# Substitutions in an antibody Fv against a metal-dependent HD superfamily phosphohydrolase

The target is a metal-dependent HD superfamily phosphohydrolase from Aspidochirotida, possibly a single domain of it.

Target sequence (residues unprefixed): MTTVMMDICQRITSLLPGGNPDWMQQIENYYNESTRYYHTLDHVCCMFKQMDRVLDKLEDTEAVSWAIVFHDIIYDPEKSNNELKSAQLFQTFAVECLNHWSKDRVQKVVDWILATQSHTVPDEHCSDLLFFLDLDLQVLGWPEADYDMYSNQIRKEYSFVPEDVFNQKRPQVMIIT

Starting Fv (heavy chain H: and light chain L:, each numbered sequentially): VH: EVQLQQSGPVLVKPGASVKISCKASGYTFDAFVIHWVRQSNGKSLEWIGRIFPLFDETSYKHNFKDKASLTVDKSSSTAYMELHSLTSEDSAVYYCARDNLNYWGQGTTLTVSS VL: QAVVTQESALTTSPGETVTLTCRSSTGAVTRRYSANWVQEKPDHLFTGLIAGTSYRVPGVPARFSGSLIGDKAALTITGAQTEDEAIYFCALFLRNGYVFGGGTKLTVL

Structure prediction before any mutation:
């Protein structure tokens, strides 16, 4: 192979027990929704690329990987409970596909997905949570042009909102520099 | 093995309501959307709506919003569609299908007599 | 009000390759439309063949494949068989629901 490109669908399939085409198709369908411009598989791929740079610092790489895949799987800009629904869908997935995981390990990922709502760290801390949230917040360190593209993608996802209302809600719906 | 088993054929008078069932097996019922589709004598398929059992959330094609009501019973892995204020134009074969239309029920024939 | 358009009928012979197409009035068909191919056989027997543009449903014969060709979704049957005589529907996921094409009647002679 003269060029190596990350194939996010192959990456996720490799995590799935037996490749599980039903769940792979579900994951792909959500991230391919026509209303998504930022919250796509490209976002997931960006997080995996940055995770790969810190693999030796992670305690539970598989848990971080599933948190990445599921944290935005439900994303409706007209709703305020996306993170809760994403965590619930992960919980259902784990019953079927991660039945060898402890309840605590499943709950850890649930809590990490929920933490993406505000990007706040609970008083109890885990280094993997901090890394995971930083992967989601990486846009804060991007060059201006890339941040502007992120900002435009979010604006498109909220295209049903008038400009003045969007500007008022901006700190609640996107990461601000 | 994924299976969707629908309730049997129904004959009703105009103005009646009917409830069609779709019992699922062979997969995690809550995690997959159930779609409802009908086929009229003109061979065309019409999407009616969908329900996401985990969240009990529905979405309907615009012209079916007052015609159909979708529900689920998670404990029995069964989806339901209730059809209201039936007319002869509602006579068709009705199907449930799992997302992404990969598995289909056998169909339920609805006949609305004149 | 999107319209999904398919060939009304196609004729092929056993062993030949045939391609069915699916076009949207809303523009080029991309993976975002999540094109699905469904087979209808006599007595209203519906079987999903292809989901998500190209993913073959488990148990579907390998001669069935899905792809994007130009601005259309495509179902290709490589080495058609007599039992493939059926009506084939395309469904595109547009906004919040599926829109079906009118179906293609495939005759295998």
């Amino acid at each position: 192979m003269t060029t190596v490109m990350m194939d996010i669908c192959q990456r996720i399939t490799s995590l799935l027990p037996g490749g599980n085409p039903d769940w792979m198709q579900q994951i792909e369908n959500y991230y391919n929704e026509s209303t998504r411009y930022y919250h796509t598989l490209d976002h997931v791929c960006c997080m995996f690329k940055q995770m790969d740079r810190v693999l030796d610092k992670l305690e539970d790489t598989e848990a971080v990987s599933w948190a990445i895949v599921f944290h935005d799987i439900i994303y409706d800009p007209e709703k305020s409970n996306n993170e809760l629904k994403s965590a619930q869908l992960f919980q259902t997935f784990a019953v079927e596909c991660l039945n060898h995981w402890s309840k605590d390990r499943v709950q850890k990922v649930v809590d990490w997905i929920l933490a993406t709502q505000s990007h706040t760290v609970p008083d109890e801390h885990c280094s993997d949570l901090l890394f995971f949230l930083d992967l989601d917040l990486q846009v804060l360190g991007w060059p201006e042009a890339d941040y502007d593209m992120y900002s435009n993608q979010i604006r498109k996802e909220y295209s049903f909102v008038p400009e003045d209302v969007f500007n008022q809600k901006r700190p609640q719906v996107m990461i601000i520099t | 093995e994924v299976q969707l088993q629908q309730s049997g054929p129904v004959l009703v008078k105009p103005g009646a309501s009917v409830k069609i069932s779709c019992k699922a097996s062979g997969y995690t019922f809550d995690a997959f959307v159930i779609h409802w589709v009908r086929q009229s004598n003109g061979k065309s398929l019409e999407w009616i709506g969908r329900i996401f059992p985990l969240f009990d959330e529905t979405s309907y094609k615009h012209n079916f919003k007052d015609k159909a009501s979708l529900t689920v019973d998670k404990s029995s892995s069964t989806a339901y569609m209730e059809l209201h204020s039936l007319t002869s134009e509602d006579s068709a074969v009705y199907y449930c299908a799992r997302d992404n239309l990969n598995y289909w029920g056998q169909g339920t024939t609805l006949t609305v007599s004149s | 009000q999107a319209v999904v358009t398919q060939e009304s009928a196609l004729t092929t012979s056993p062993g030949e390759t045939v391609t069915l197409t699916c076009r949207s009035s809303t523009g080029a068909v991309t993976r975002r439309y999540s094109a699905n191919w469904v087979q209808e056989k006599p007595d209203h027997l519906f079987t999903g063949l292809i989901a998500g543009t190209s993913y073959r449903v488990p148990g579907v014969p390998a001669r069935f494949s899905g792809s994007l060709i130009g601005d259309k979704a495509a179902l290709t049957i490589t080495g058609a068989q007599t039992e493939d005589e059926a009506i084939y529907f395309c469904a595109l996921f547009l906004r919040n629901g599926y829109v079906f094409g009118g179906g293609t009647k495939l005759t295998v002679l």

All structures and binding changes described here are computational predictions, not measurements.

## Step 1: H:T28L

In the starting design, which is the first reference, H:T28 of CDR-H1 hydrogen-bonds to E96. Substituting leucine has essentially no predicted effect on binding, and threonine is retained.

H:L28 lies against T92 and E96 without the hydrogen bond. Elsewhere, L:R32 gains a bond to the E33 backbone and L:A51 meets Q25. The added nonpolar contact probably does no more than offset the lost polar one.

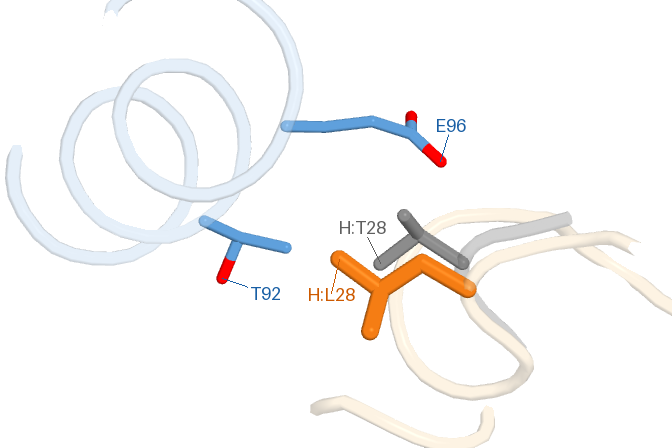
H:T28L beside T92 and E96, with the old side chain in gray, the new one in orange and target residues in blue. Throughout, dashed lines are the polar contacts of just the one model drawn; some don't hold up in repeat predictions, and the text doesn't count them.

## Step 2: L:Y55N

L:Y55 of CDR-L2 rests against E28 and hydrogen-bonds to it. In the L:Y55N variant, predicted recognition of the target is improved, and this design becomes the reference.

L:N55 hydrogen-bonds to both Q25 and E28, and its packing shifts to Q25. A short amide that can both donate and accept hydrogen bonds plausibly suits this polar helix face better than a bulky ring.

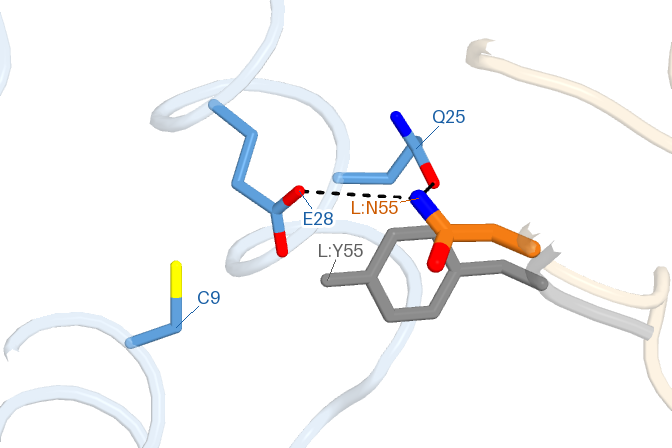
L:Y55N with target residues C9, Q25 and E28.

## Step 3: H:R98S and L:S34R

Two changes are made to the binder: serine replaces H:R98 of CDR-H3, which forms a salt bridge with D22, and arginine replaces L:S34 of CDR-L1, which grazes N29. The predicted outcome for binding is a steep decline, and neither is kept.

The variant cannot be placed reliably on the target. Loss of the charge pair is a likely cause, although crowding by the new arginine near N29 may also contribute.

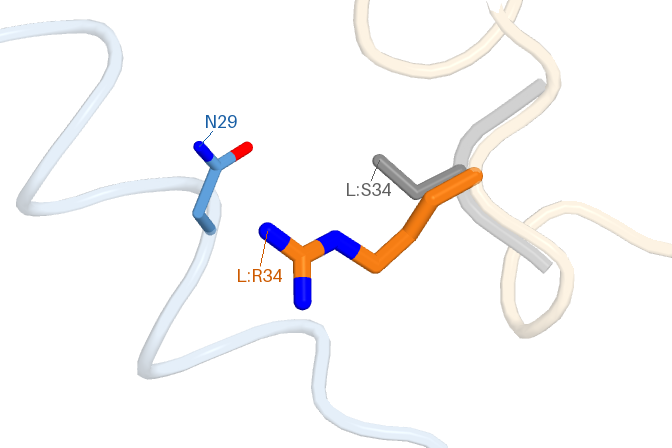
L:S34R near target residue N29, with the variant overlaid on the earlier design's pose.

## Step 4: H:T28L

Leucine again replaces H:T28, the hydrogen-bond partner of E96, now in the presence of L:N55. The binder bearing H:T28L is predicted to underperform the reference, so threonine stays.

The leucine contacts T92 and E96 as before, and L:P58 gains contact with P21. Steps 1 and 4 together suggest that packing is an unreliable replacement for a hydroxyl beside this carboxylate. The contacts do not explain why the cost appears only here.

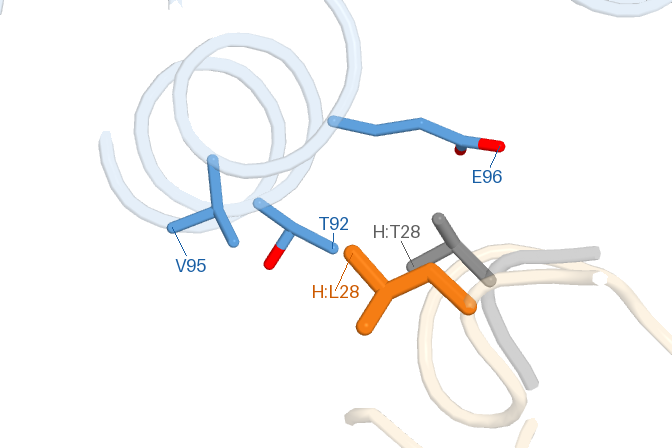
H:T28L with target residues T92, V95 and E96.

## Step 5: H:F55W

H:F55 of CDR-H2 sits against I74, K85 and Q88. Substituting tryptophan is computed to be unfavorable, and the reference is unchanged.

H:W55 still contacts I74 and K85 and forms a hydrogen bond to Q88. H:L54 gains packing with T92 and H:N100 with Q25, but H:F52 loses Y30. The larger ring may shift the loop at a cost that the new contacts do not repay.

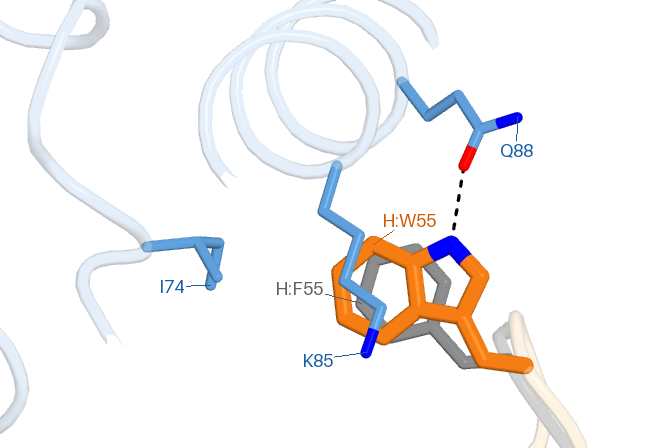
H:F55W with target residues I74, K85 and Q88.

## Step 6: H:R98N

H:R98, the salt-bridge partner of D22, is now changed alone. In the H:R98N variant, predicted recognition is far poorer than in the reference, and arginine is retained.

No dependable binding arrangement emerges. Asparagine, like the serine of step 3, lacks the charge and reach of arginine, which suggests that the pairing with D22 anchors the interface.

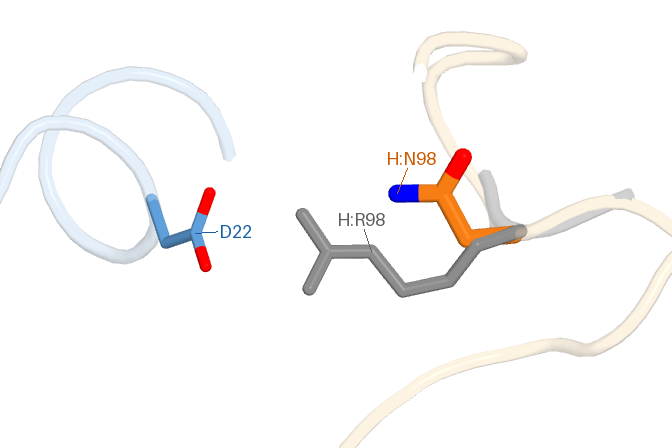
H:R98N near target residue D22, superimposed on the earlier design's pose.

## Step 7: H:F52L and L:G52D

Leucine replaces H:F52 of CDR-H2, which contacts Y30, and aspartate replaces L:G52 of CDR-L2, which only brushes Q25. The modelled result is a large decline in binding, and both are discarded.

The orientation of this Fv on the target is uncertain. Leucine gives up an aromatic contact, while aspartate adds bulk and negative charge near a helix carrying E28. Either could be responsible.

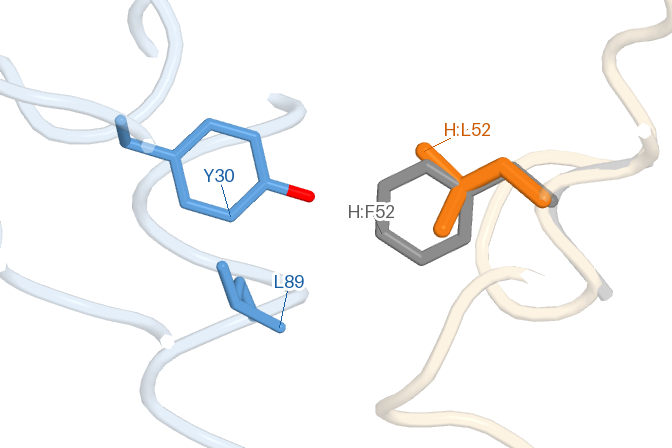
H:F52L near target residues Y30 and L89, overlaid on the earlier design's pose.

## Step 8: H:F55D and L:G52Q

H:F55 covers I74, K85 and Q88, whereas L:G52 makes only marginal contact with Q25. The binder bearing H:F55D and L:G52Q is predicted to fall far short of the reference and is not carried forward.

Its contacts cannot be assigned with confidence. Aspartate probably matches the nonpolar surface of I74 poorly, despite the nearby K85, and there may be little room for glutamine at L:G52. The paired change does not separate these effects.

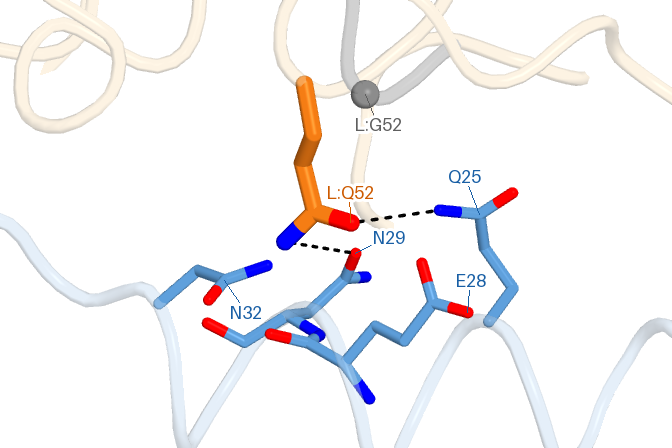
L:G52Q with target residues Q25, E28, N29 and N32.

## Step 9: H:L54F and H:E57V

In CDR-H2, H:L54 lies against Q88 and L89, and H:E57 forms a salt bridge with K85. Combining H:L54F with H:E57V is predicted to be strongly unfavorable, and the reference stands.

No well-defined complex is obtained. Valine cannot pair with the charge of K85, and phenylalanine may be too large for the leucine site, but neither substitution is tested alone.

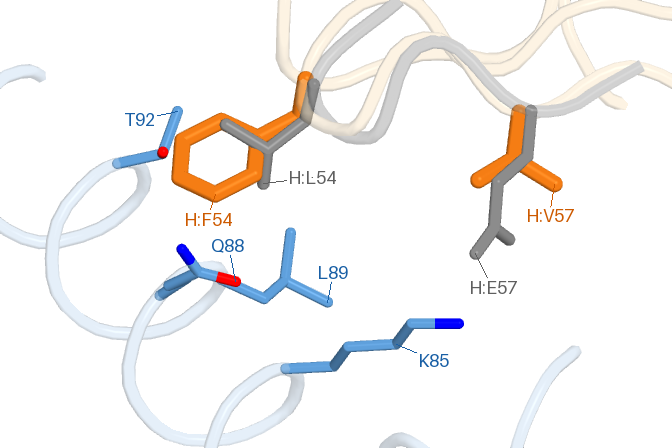
H:L54F and H:E57V near target residues K85, Q88, L89 and T92, superimposed on the earlier design's pose.

## Step 10: H:F55Y

Tyrosine adds a hydroxyl to the H:F55 ring that contacts I74, K85 and Q88. In this variant, computed recognition is much poorer than in the reference, so phenylalanine stays.

Without a reliable placement, contacts cannot explain the size of the effect. The hydroxyl may clash or be buried without a partner. All the replacements tried here are consistent with a preference for a nonpolar ring no larger than phenylalanine's.

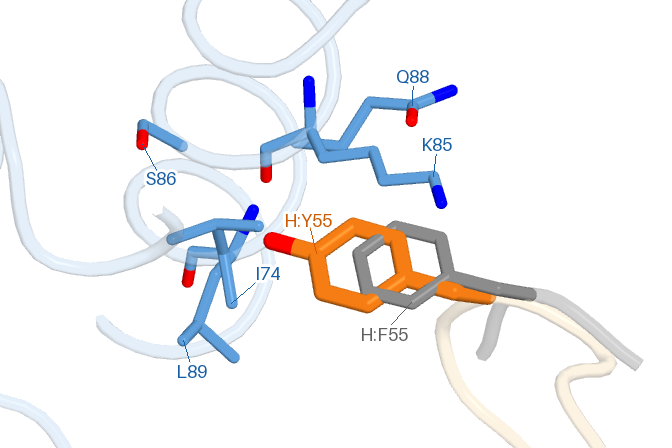
H:F55Y near target residues I74, K85, S86, Q88 and L89, overlaid on the earlier design's pose.

## Step 11: H:T28S and H:F52D

Serine replaces H:T28, which hydrogen-bonds to E96, and aspartate replaces H:F52, which rests on Y30. The expected outcome for binding is a sharp decline, and neither is adopted.

H:S28 only skims T92 and E96, and H:D52 scarcely reaches Y30. L:R32 loses its packing and backbone hydrogen bond with target S34, although H:N100 gains packing with Q25. As in step 7, removal of the H:F52 ring may matter, but a second substitution again confounds the comparison.

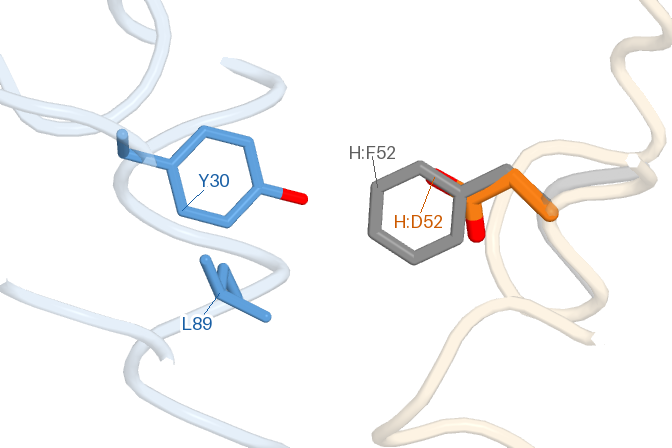
H:F52D with target residues Y30 and L89.

## Step 12: H:D99L and L:S34Y

H:D99 of CDR-H3 makes only glancing contact with Q26 and N29, as L:S34 does with N29. The binder bearing H:D99L and L:S34Y is predicted to outperform the reference by a wide margin and replaces it.

H:L99 packs against D22 and Q25. L:Y34 lies along N29 and N32 and hydrogen-bonds to the backbone of N29, N32 and E33. Elsewhere, H:N102 gains a bond to D22, H:N100 packs against Q25 and L:P58 meets P21. Packing is lost between H:F52 and Y30, H:L54 and Q88, and L:N55 and Q25.

Both new side chains appear to fill underused space, and leucine also removes a negative charge near D22. The gain can be credited only to the pair.

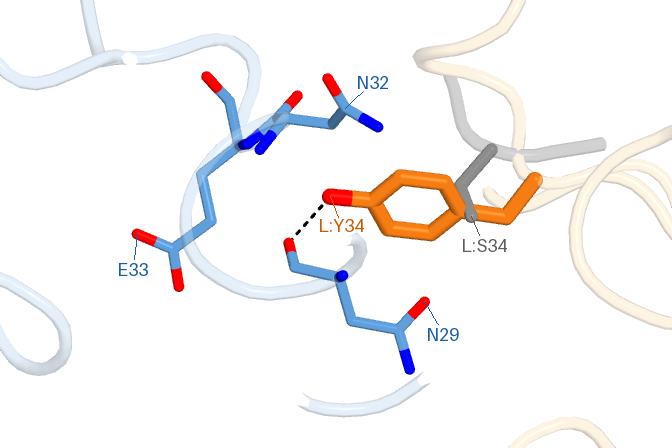
L:S34Y with target residues N29, N32 and E33.

## Step 13: H:L99V

H:L99 contacts D22 and Q25. Shortening it to valine is computed to be highly unfavorable, and leucine is retained.

H:V99 merely grazes Q26 and N29, much as aspartate does. L:Y34 loses its bond to the N32 backbone and L:A51 loses Q25, while H:F52 regains Y30. Nonpolar character alone thus seems insufficient, and the position probably needs the reach and shape of leucine.

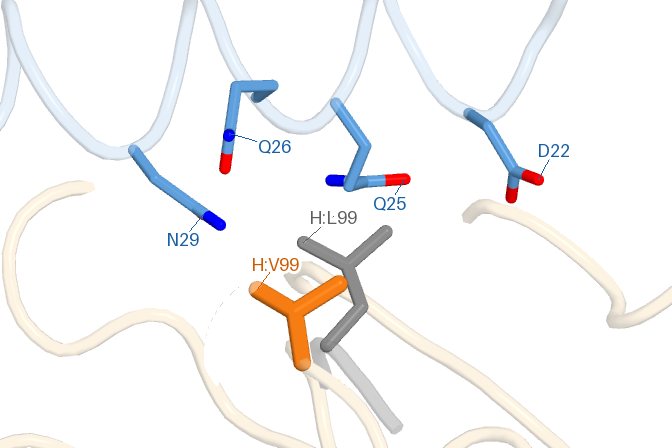
H:L99V with target residues D22, Q25, Q26 and N29.

## Step 14: H:V33P

H:V33 of CDR-H1 has no consistent contact with the target. In the H:V33P variant, predicted recognition is poorer than in the reference, and valine stays.

H:P33 lightly touches Q26, while H:F52, H:L54 and H:F55 regain Y30, Q88 and I74, respectively. These gains do not explain the decline. Proline may strain the local backbone or remove an internal hydrogen bond.

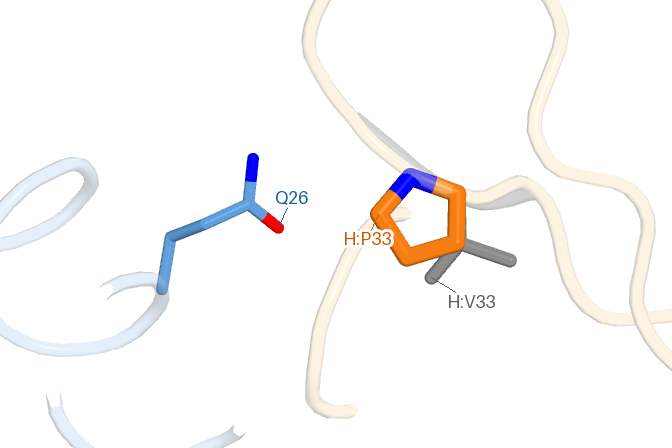
H:V33P with target residue Q26.

## Final design: H:D99L, L:S34Y and L:Y55N

The best design is that of step 12, which is predicted to bind far better than the starting Fv and has a confidently modelled interface.

Final sequence: VH: EVQLQQSGPVLVKPGASVKISCKASGYTFDAFVIHWVRQSNGKSLEWIGRIFPLFDETSYKHNFKDKASLTVDKSSSTAYMELHSLTSEDSAVYYCARLNLNYWGQGTTLTVSS VL: QAVVTQESALTTSPGETVTLTCRSSTGAVTRRYYANWVQEKPDHLFTGLIAGTSNRVPGVPARFSGSLIGDKAALTITGAQTEDEAIYFCALFLRNGYVFGGGTKLTVL

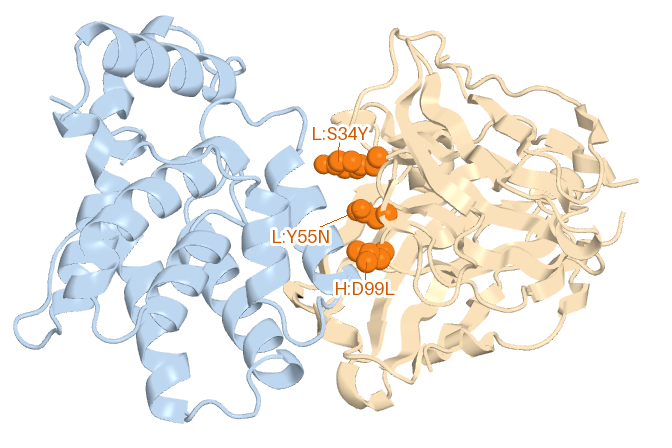
The whole final complex, with the target in pale blue, the binder in pale orange and side chains that differ from the start as orange spheres.

## What the predictions favor

The predictions favor close coverage of the polar target stretch from P21 to R36. D22 calls for a long, positive side chain at H:R98, supported by H:N102. Along the same helix, the preferred residues are a leucine that reaches D22 and Q25 (H:L99), a small amide at Q25 (L:N55) and, tested only alongside a change at H:99, a tyrosine that bonds to the target backbone (L:Y34). H:A31, H:F32, H:N100, L:R32 and a salt bridge from L:R31 to E28 also engage this stretch but remain untested.

On the neighboring helix, the favored arrangement keeps a hydrogen-bonding threonine at H:T28 for E96 and an unmodified phenyl ring at H:F55 against K85 and Q88. Support for keeping H:F52, H:L54, H:E57 and L:G52 comes only from paired substitutions.

The predictions disfavor short, neutral replacements for H:R98, shortening H:L99, making H:F55 larger or more polar, and placing proline at H:V33.